Nanobody variants against an IPExxxVDY family protein

Target, an IPExxxVDY family protein from Bacteroidota (possibly a single domain of it): MSREKKITRHTIGTGEPQPFFFLGVVSAEPDYRLSVMINRHLGTDLRKCNEDITVAGPAGTQQFSRFSPENRAFSLVSNRSGVNVLLRKLKNIDYLLVPGGVQGKKEAEELAASLRLIPEITAVFIFDSRHNCDQNLSLLAL

Starting nanobody, numbered sequentially along the chain: QVQLVETGGGLVQPGGSLRLSCTASGFTVIDYLMTWYRQAPGKQRELVAVIAPLSDDTNYTDSVRGRFTISRDNTKNMVYLQMNSLKPEDTAVYYCNVYKSSSWGQGTQVTVSS

The predicted pose of the binder on its target:
């Protein structure tokens, strides 16, 4: 039996967290170049958000970059900040791509298929929030 | 100390199958993005297949999609590449590695004779 019921998740009005899907994106490109390549290939308008994702750590605050289009259909989040990793159990994954709003697995699969067509993207994976027990997952659900 | 040992290569006829194995020591394969690469004579090493950390999700280069399957056995700390419907252009030395590692094993030779 899973003990994840003790872990507070993003919950609205029901008392039980809703699962969400996010993408892991493997690419050697820096965030600003990857955002441009995604914009070109998908016709989106990713732009750097004013506020990074911030995590408190033993050596001080860690900041992870975030890019979003104006309509906030999804966010591109760096999984790295120097030697620090946002989702530590996914340390080989360079970027996280989080659909905005209520989107299911089918929408995640469609986005992943589109991203896989970009030559500078080595791989795209779909992750289920229920199968990733990282304390920082809540930061991705906005 | 990280080590990766590739086995299972050999000579096979077109249309045949082989299963490659990668034995890992010094780290736990489920925690890493594990990859298979291949290098044909006179060519650059190319990515063939990847398997996600902490899940069974996989990605393949176009030339092998539908024919090759990467998998892992977490209890044995091993990664596999099942190669079906082999073609002469699949002839190469195959390497298993952790993504972005510069430390390569000996690889295992796969030869598909016409």
């Amino acid at each position: 039996m899973s003990r994840e019921k003790k872990i507070t998740r993003h919950t609205i009005g029901t008392g039980e967290p809703q699962p969400f899907f996010f993408l892991g994106v493997v690419s050697a490109e820096p965030d600003y170049r990857l955002s441009v390549m995604i914009n070109r290939h998908l016709g989106t308008d990713l732009r750097k958000c004013n506020e990074d994702i911030t995590v408190a750590g033993p050596a001080g605050t860690q900041q992870f970059s975030r890019f979003s289009p104006e309509n906030r259909a999804f966010s591109l989040v760096s999984n790295r900040s120097g030697v620090n990793v946002l989702l530590r159990k996914l340390k080989n994954i360079d970027y996280l791509l989080v659909p905005g709003g209520v989107q299911g697995k089918k929408e995640a699969e469609e986005l992943a298929a589109s991203l896989r067509l970009i030559p500078e993207i080595t791989a795209v994976f779909i992750f289920d929030s229920r199968h990733n027990c990282d304390q920082n997952l809540s930061l991705l659900a906005l | 100390q990280v080590q990766l040992v590739e086995t299972g290569g050999g000579l096979v006829q077109p249309g045949g199958s082989l299963r490659l194995s990668c034995t890992a020591s010094g780290f736990t394969v489920i925690d890493y993005l594990m990859t298979w690469y291949r290098q044909a004579p006179g060519k650059q090493r190319e990515l063939v297949a990847v398997i996600a950390p902490l899940s069974d999700d996989t990605n393949y280069t176009d030339s092998v999609r539908g024919r090759f399957t990467i998998s892992r056995d977490n209890t044995k700390n091993m990664v596999y590449l099942q190669m079906n419907s082999l073609k002469p252009e699949d002839t190469a030395v195959y390497y298993c590695n952790v993504y972005k590692s510069s430390s390569w094993g000996q690889g295992t030779q796969v030869t598909v004779s016409s």

All structures and binding outcomes here were predicted from models of the complex, not measured.

1. The binder's N59, in CDR2, touched target A123 and hydrogen-bonded to the backbone of V124. The variant carrying N to H at position 59 was predicted to underperform the running best, still the starting design, and was dropped. It could not be placed reliably on the target. Perhaps the ring fitted poorly beside this strand.

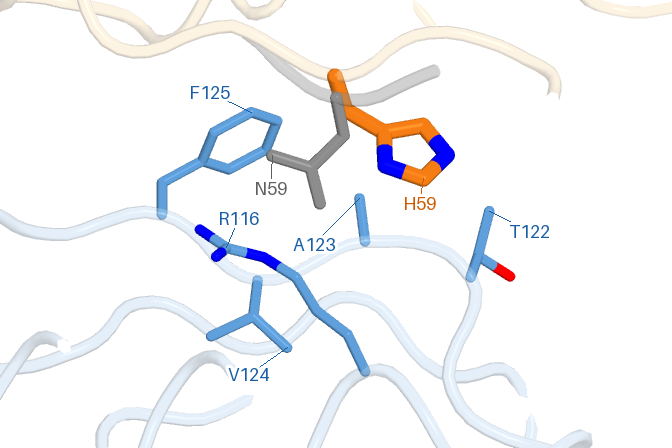
N to H at position 59 near target A123 and V124, with the old side chain gray, the new one orange and target residues blue. Each close-up shows one of several predicted models, with close polar atoms joined by dashes; the description keeps to bonds found in a majority of the models.

2. The binder's S55, in CDR2, only grazed target F127. S to I at position 55: a probable improvement, carried forward. Isoleucine rested against F127, plausibly burying more of the aromatic ring than the small, polar serine could. The gain came although binder N59 lost its hydrogen bond to target V124.

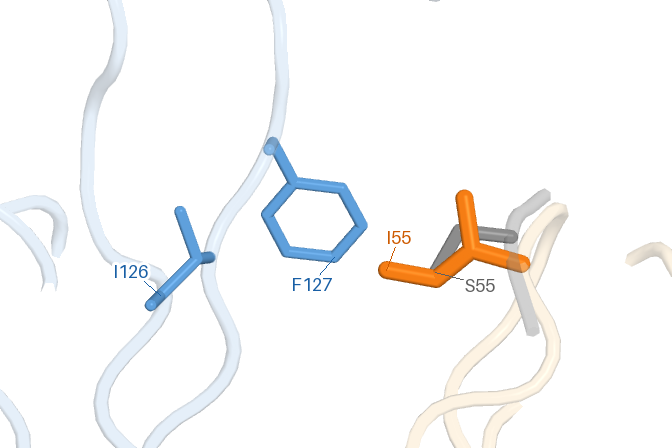
S to I at position 55, with target I126 and F127.

3. The binder's L54, in CDR2, lay against target K89 and L90. With L to F at position 54, affinity was estimated to be close to that of the running best, so leucine stayed. Phenylalanine met the same residues, and binder N59 regained its bond to target V124. The larger ring apparently added little at this loop.

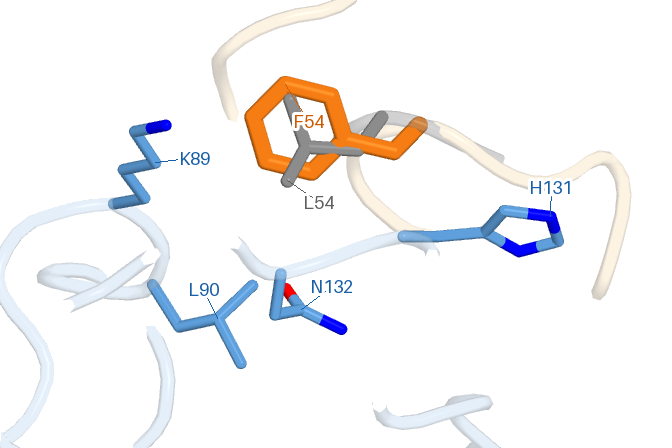
L to F at position 54, with target K89, L90, H131 and N132.

4. The binder's D31, in CDR1, had only marginal contact with target K89. When D to Y at position 31 was introduced, predicted binding weakened, and the change was discarded. Tyrosine was just as peripheral, so the contacts did not explain the result. Losing a negative charge near a lysine-bearing loop may have mattered.

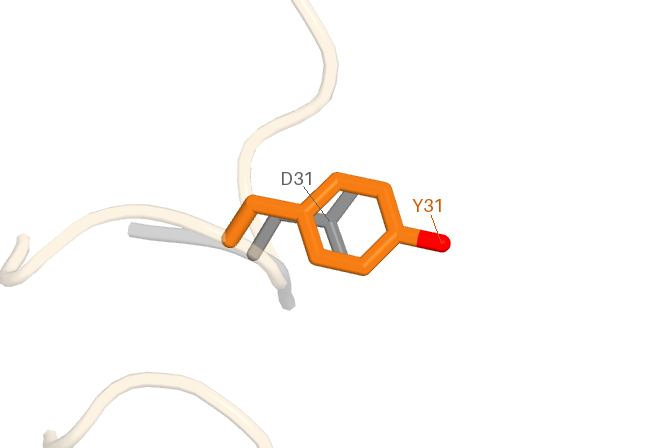
D to Y at position 31, with no target residue near enough to draw.

5. The binder's L33, in CDR1, touched target V26, N92 and F125 and made a backbone hydrogen bond to N92. L to I at position 33 was predicted to make the binder superior, and this variant became the running best. Isoleucine kept those contacts and added target I93, suggesting that its branching suited this hydrophobic patch. Elsewhere, binder P53 reached target F127, and N59 hydrogen-bonded to target R116 and the V124 backbone.

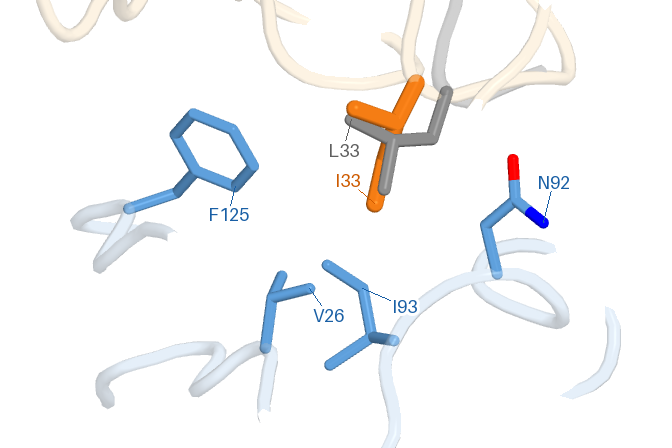
L to I at position 33, with target V26, N92, I93 and F125.

6. In CDR2, binder P53 sat against target I93 and F127, while N59 touched A123 and hydrogen-bonded to R116 and the V124 backbone. The variant with P to Q at position 53 and N to I at position 59 was predicted to underperform the running best by a wide margin and was dropped. No dependable binding mode emerged. Lost loop rigidity or lost polar bonds could have been responsible, but the pair did not separate them.

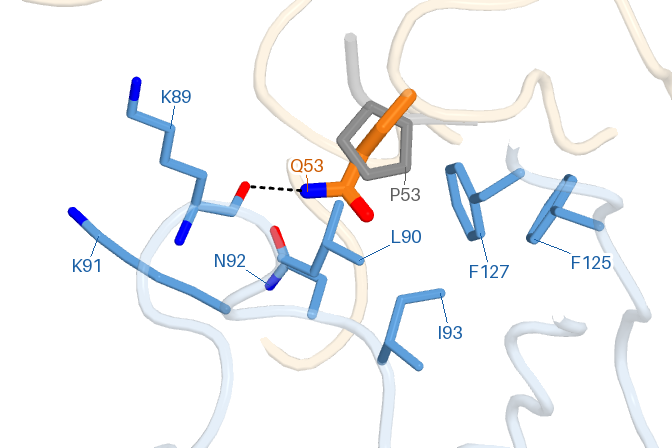
P to Q at position 53, with nearby target residues including L90, I93 and F127.

7. In CDR3, binder Y99 contacted target V26 and T122, while K100 formed a salt bridge with D94 close to the like-charged R80. Y to F at position 99 with K to R at position 100: a probable improvement, and both were kept. The new residues had the same partners, while binder I33 lost contact with target V26. The contacts did not account for the gain, and neither change could be credited from this variant alone.

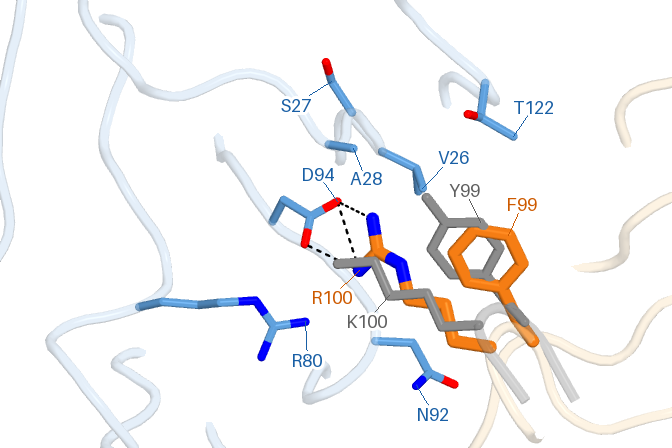
Y to F at position 99 and K to R at position 100, with target residues including V26, R80, D94 and T122.

8. In the running best, binder N59 touched target A123 and hydrogen-bonded to the V124 backbone. With N to F at position 59, affinity was estimated to be far lower, and asparagine stayed. The model gave no trustworthy placement. As with histidine, a ring may have been a poor substitute for the small amide, and this one could not form the hydrogen bond.

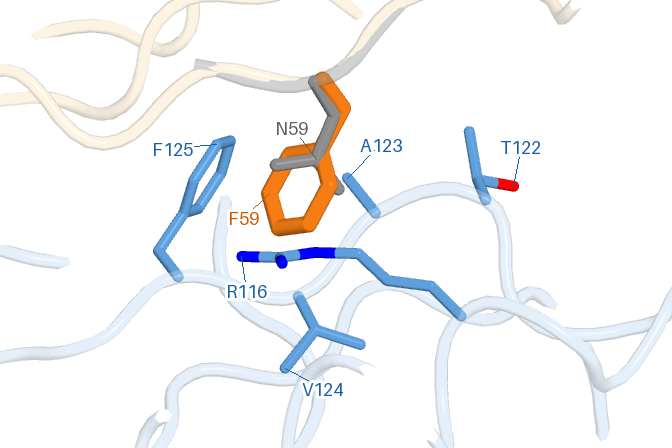
N to F at position 59, overlaid on the earlier design's pose, with target residues including R116, A123 and V124.

9. In CDR2, binder A52 lay against target F125, and I55 against F127 and H131. When A to W at position 52 and I to L at position 55 were introduced, predicted binding weakened sharply, and neither was kept. The variant's position on the target was uncertain. Tryptophan might have crowded F125, but neither change was tried alone.

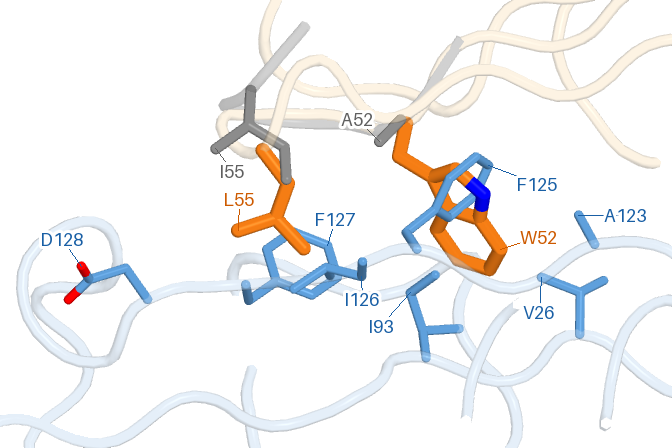
A to W at position 52 and I to L at position 55, overlaid on the earlier design's pose, with target residues including F125 and F127.

10. The binder's R100 paired with target D94 near R80. R to K at position 100, a reversion that left F99 in place, presumably made the binder inferior to the running best, so arginine remained. Lysine kept the salt bridge, but binder I33 lost contact with target I93. This isolated a predicted benefit of arginine, whose broad guanidinium group may have engaged D94 better.

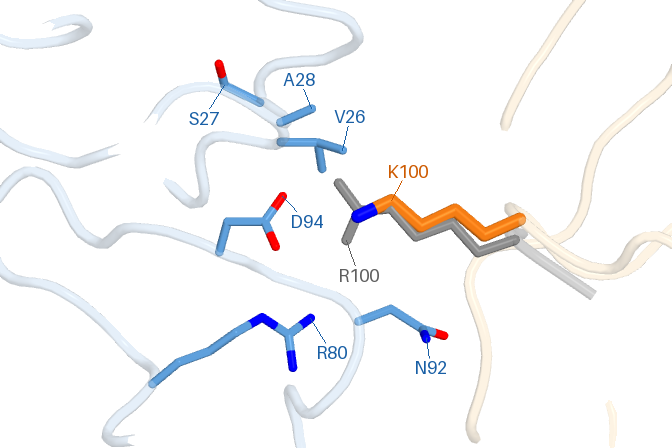
R to K at position 100, with target residues including R80, N92 and D94.

11. The binder's I33 touched target N92, I93 and F125, with a backbone hydrogen bond to N92. The variant carrying I to P at position 33 was predicted to fall far short of the running best and was set aside. It had no reliable pose. Proline lacks an amide hydrogen and constrains the chain, so it probably disrupted the backbone bond that leucine and isoleucine both made.

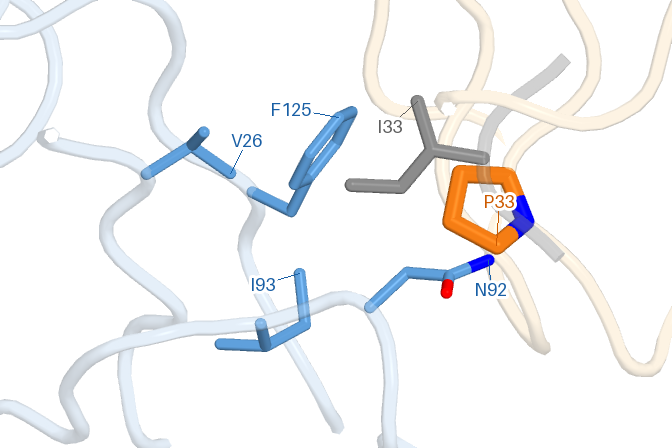
I to P at position 33, with target V26, N92, I93 and F125.

12. The binder's D57, in CDR2, formed a salt bridge with target R116, touched F125 and hydrogen-bonded to the I126 backbone. D to K at position 57: a probable large impairment, not carried forward. No convincing complex was obtained. The charge reversal likely turned attraction to R116 into repulsion and removed the hydrogen-bond acceptor.

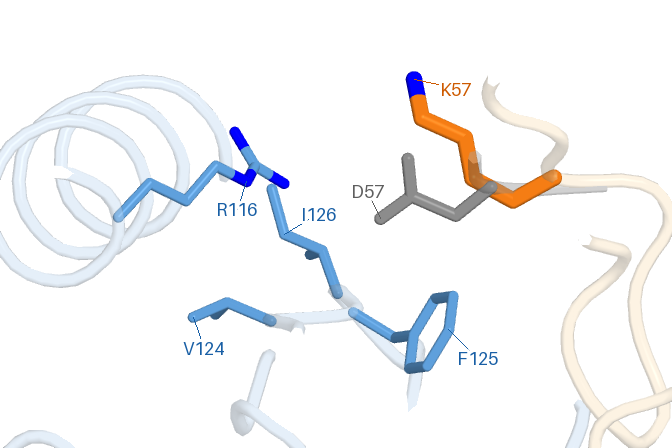
D to K at position 57, with target R116, V124, F125 and I126.

13. The binder's Y32, in CDR1, leaned on target K91. With Y to V at position 32, affinity was estimated to be about that of the running best, and tyrosine stayed. Valine only brushed K91 and N92, suggesting that the ring's contact had contributed little.

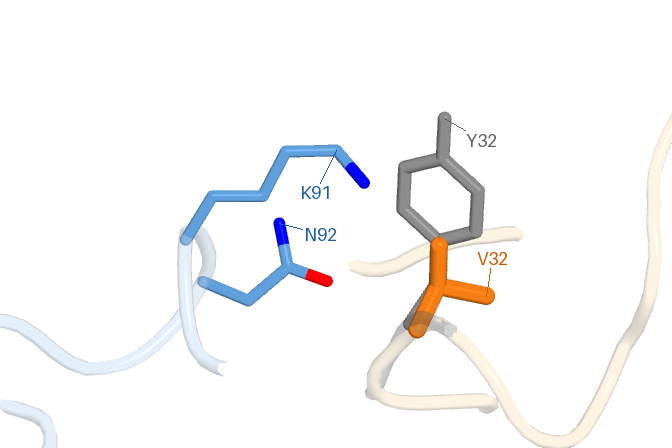
Y to V at position 32, with target K91 and N92.

14. The binder's N59 still met target A123 and the V124 backbone. When N to I at position 59 was introduced alone, predicted binding weakened greatly, and the change was dropped. Isoleucine touched F125 instead, and binder D31 gained a salt bridge and a backbone hydrogen bond with target K91. These apparently could not compensate for losing the amide. This change could have sufficed for the drop in variant 6, leaving the effect of glutamine at 53 unknown.

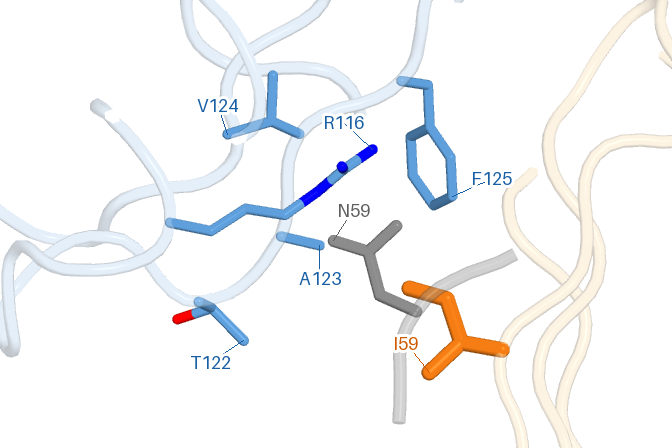
N to I at position 59, with target residues including A123, V124 and F125.

15. The binder's I51, in CDR2, was scarcely in contact with target F125. I to V at position 51 presumably left the binder on par with the running best, and it was not adopted. Valine was equally remote, so the lost methyl group probably mattered little.

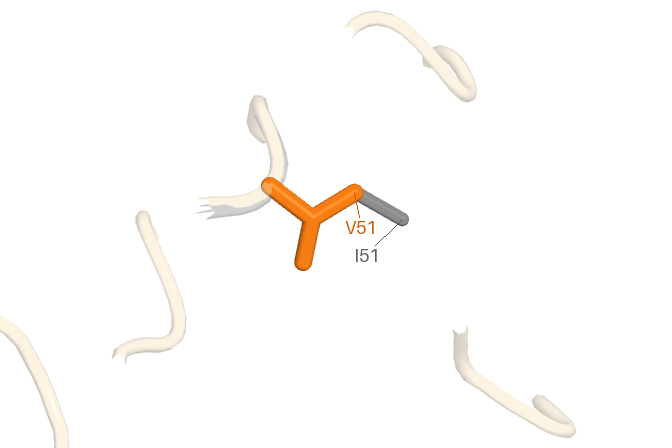
I to V at position 51, with no target residue near enough to draw.

The best design was variant 7, carrying I33, I55, F99 and R100. Its interface was modelled with confidence, and it was predicted to bind far better than the starting nanobody.

Final sequence: QVQLVETGGGLVQPGGSLRLSCTASGFTVIDYIMTWYRQAPGKQRELVAVIAPLIDDTNYTDSVRGRFTISRDNTKNMVYLQMNSLKPEDTAVYYCNVFRSSSWGQGTQVTVSS

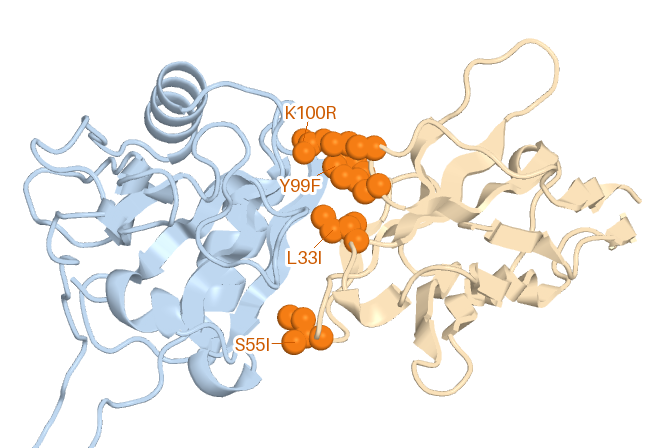
The final complex, with the target pale blue, the binder pale orange and side chains that differ from the start as orange spheres.

The predictions favored hydrophobic cover over target I93, F125 and F127. Isoleucine was preferred to leucine at binder position 33 and to serine at 55, with V50, A52 and P53 completing the patch and F99 meeting target V26 and T122. They also favored specific polar partners: a backbone at 33 able to bond to target N92, aspartate at 57 for R116 and the I126 backbone, asparagine at 59 beside V124, and arginine over lysine at 100 for D94. The substitutions tried at 32, 51 and 54 made little predicted difference.

The models argued against proline at 33, lysine at 57, tyrosine at 31, and histidine, phenylalanine or isoleucine at 59. Tryptophan at 52 with leucine at 55 was disfavored as a pair.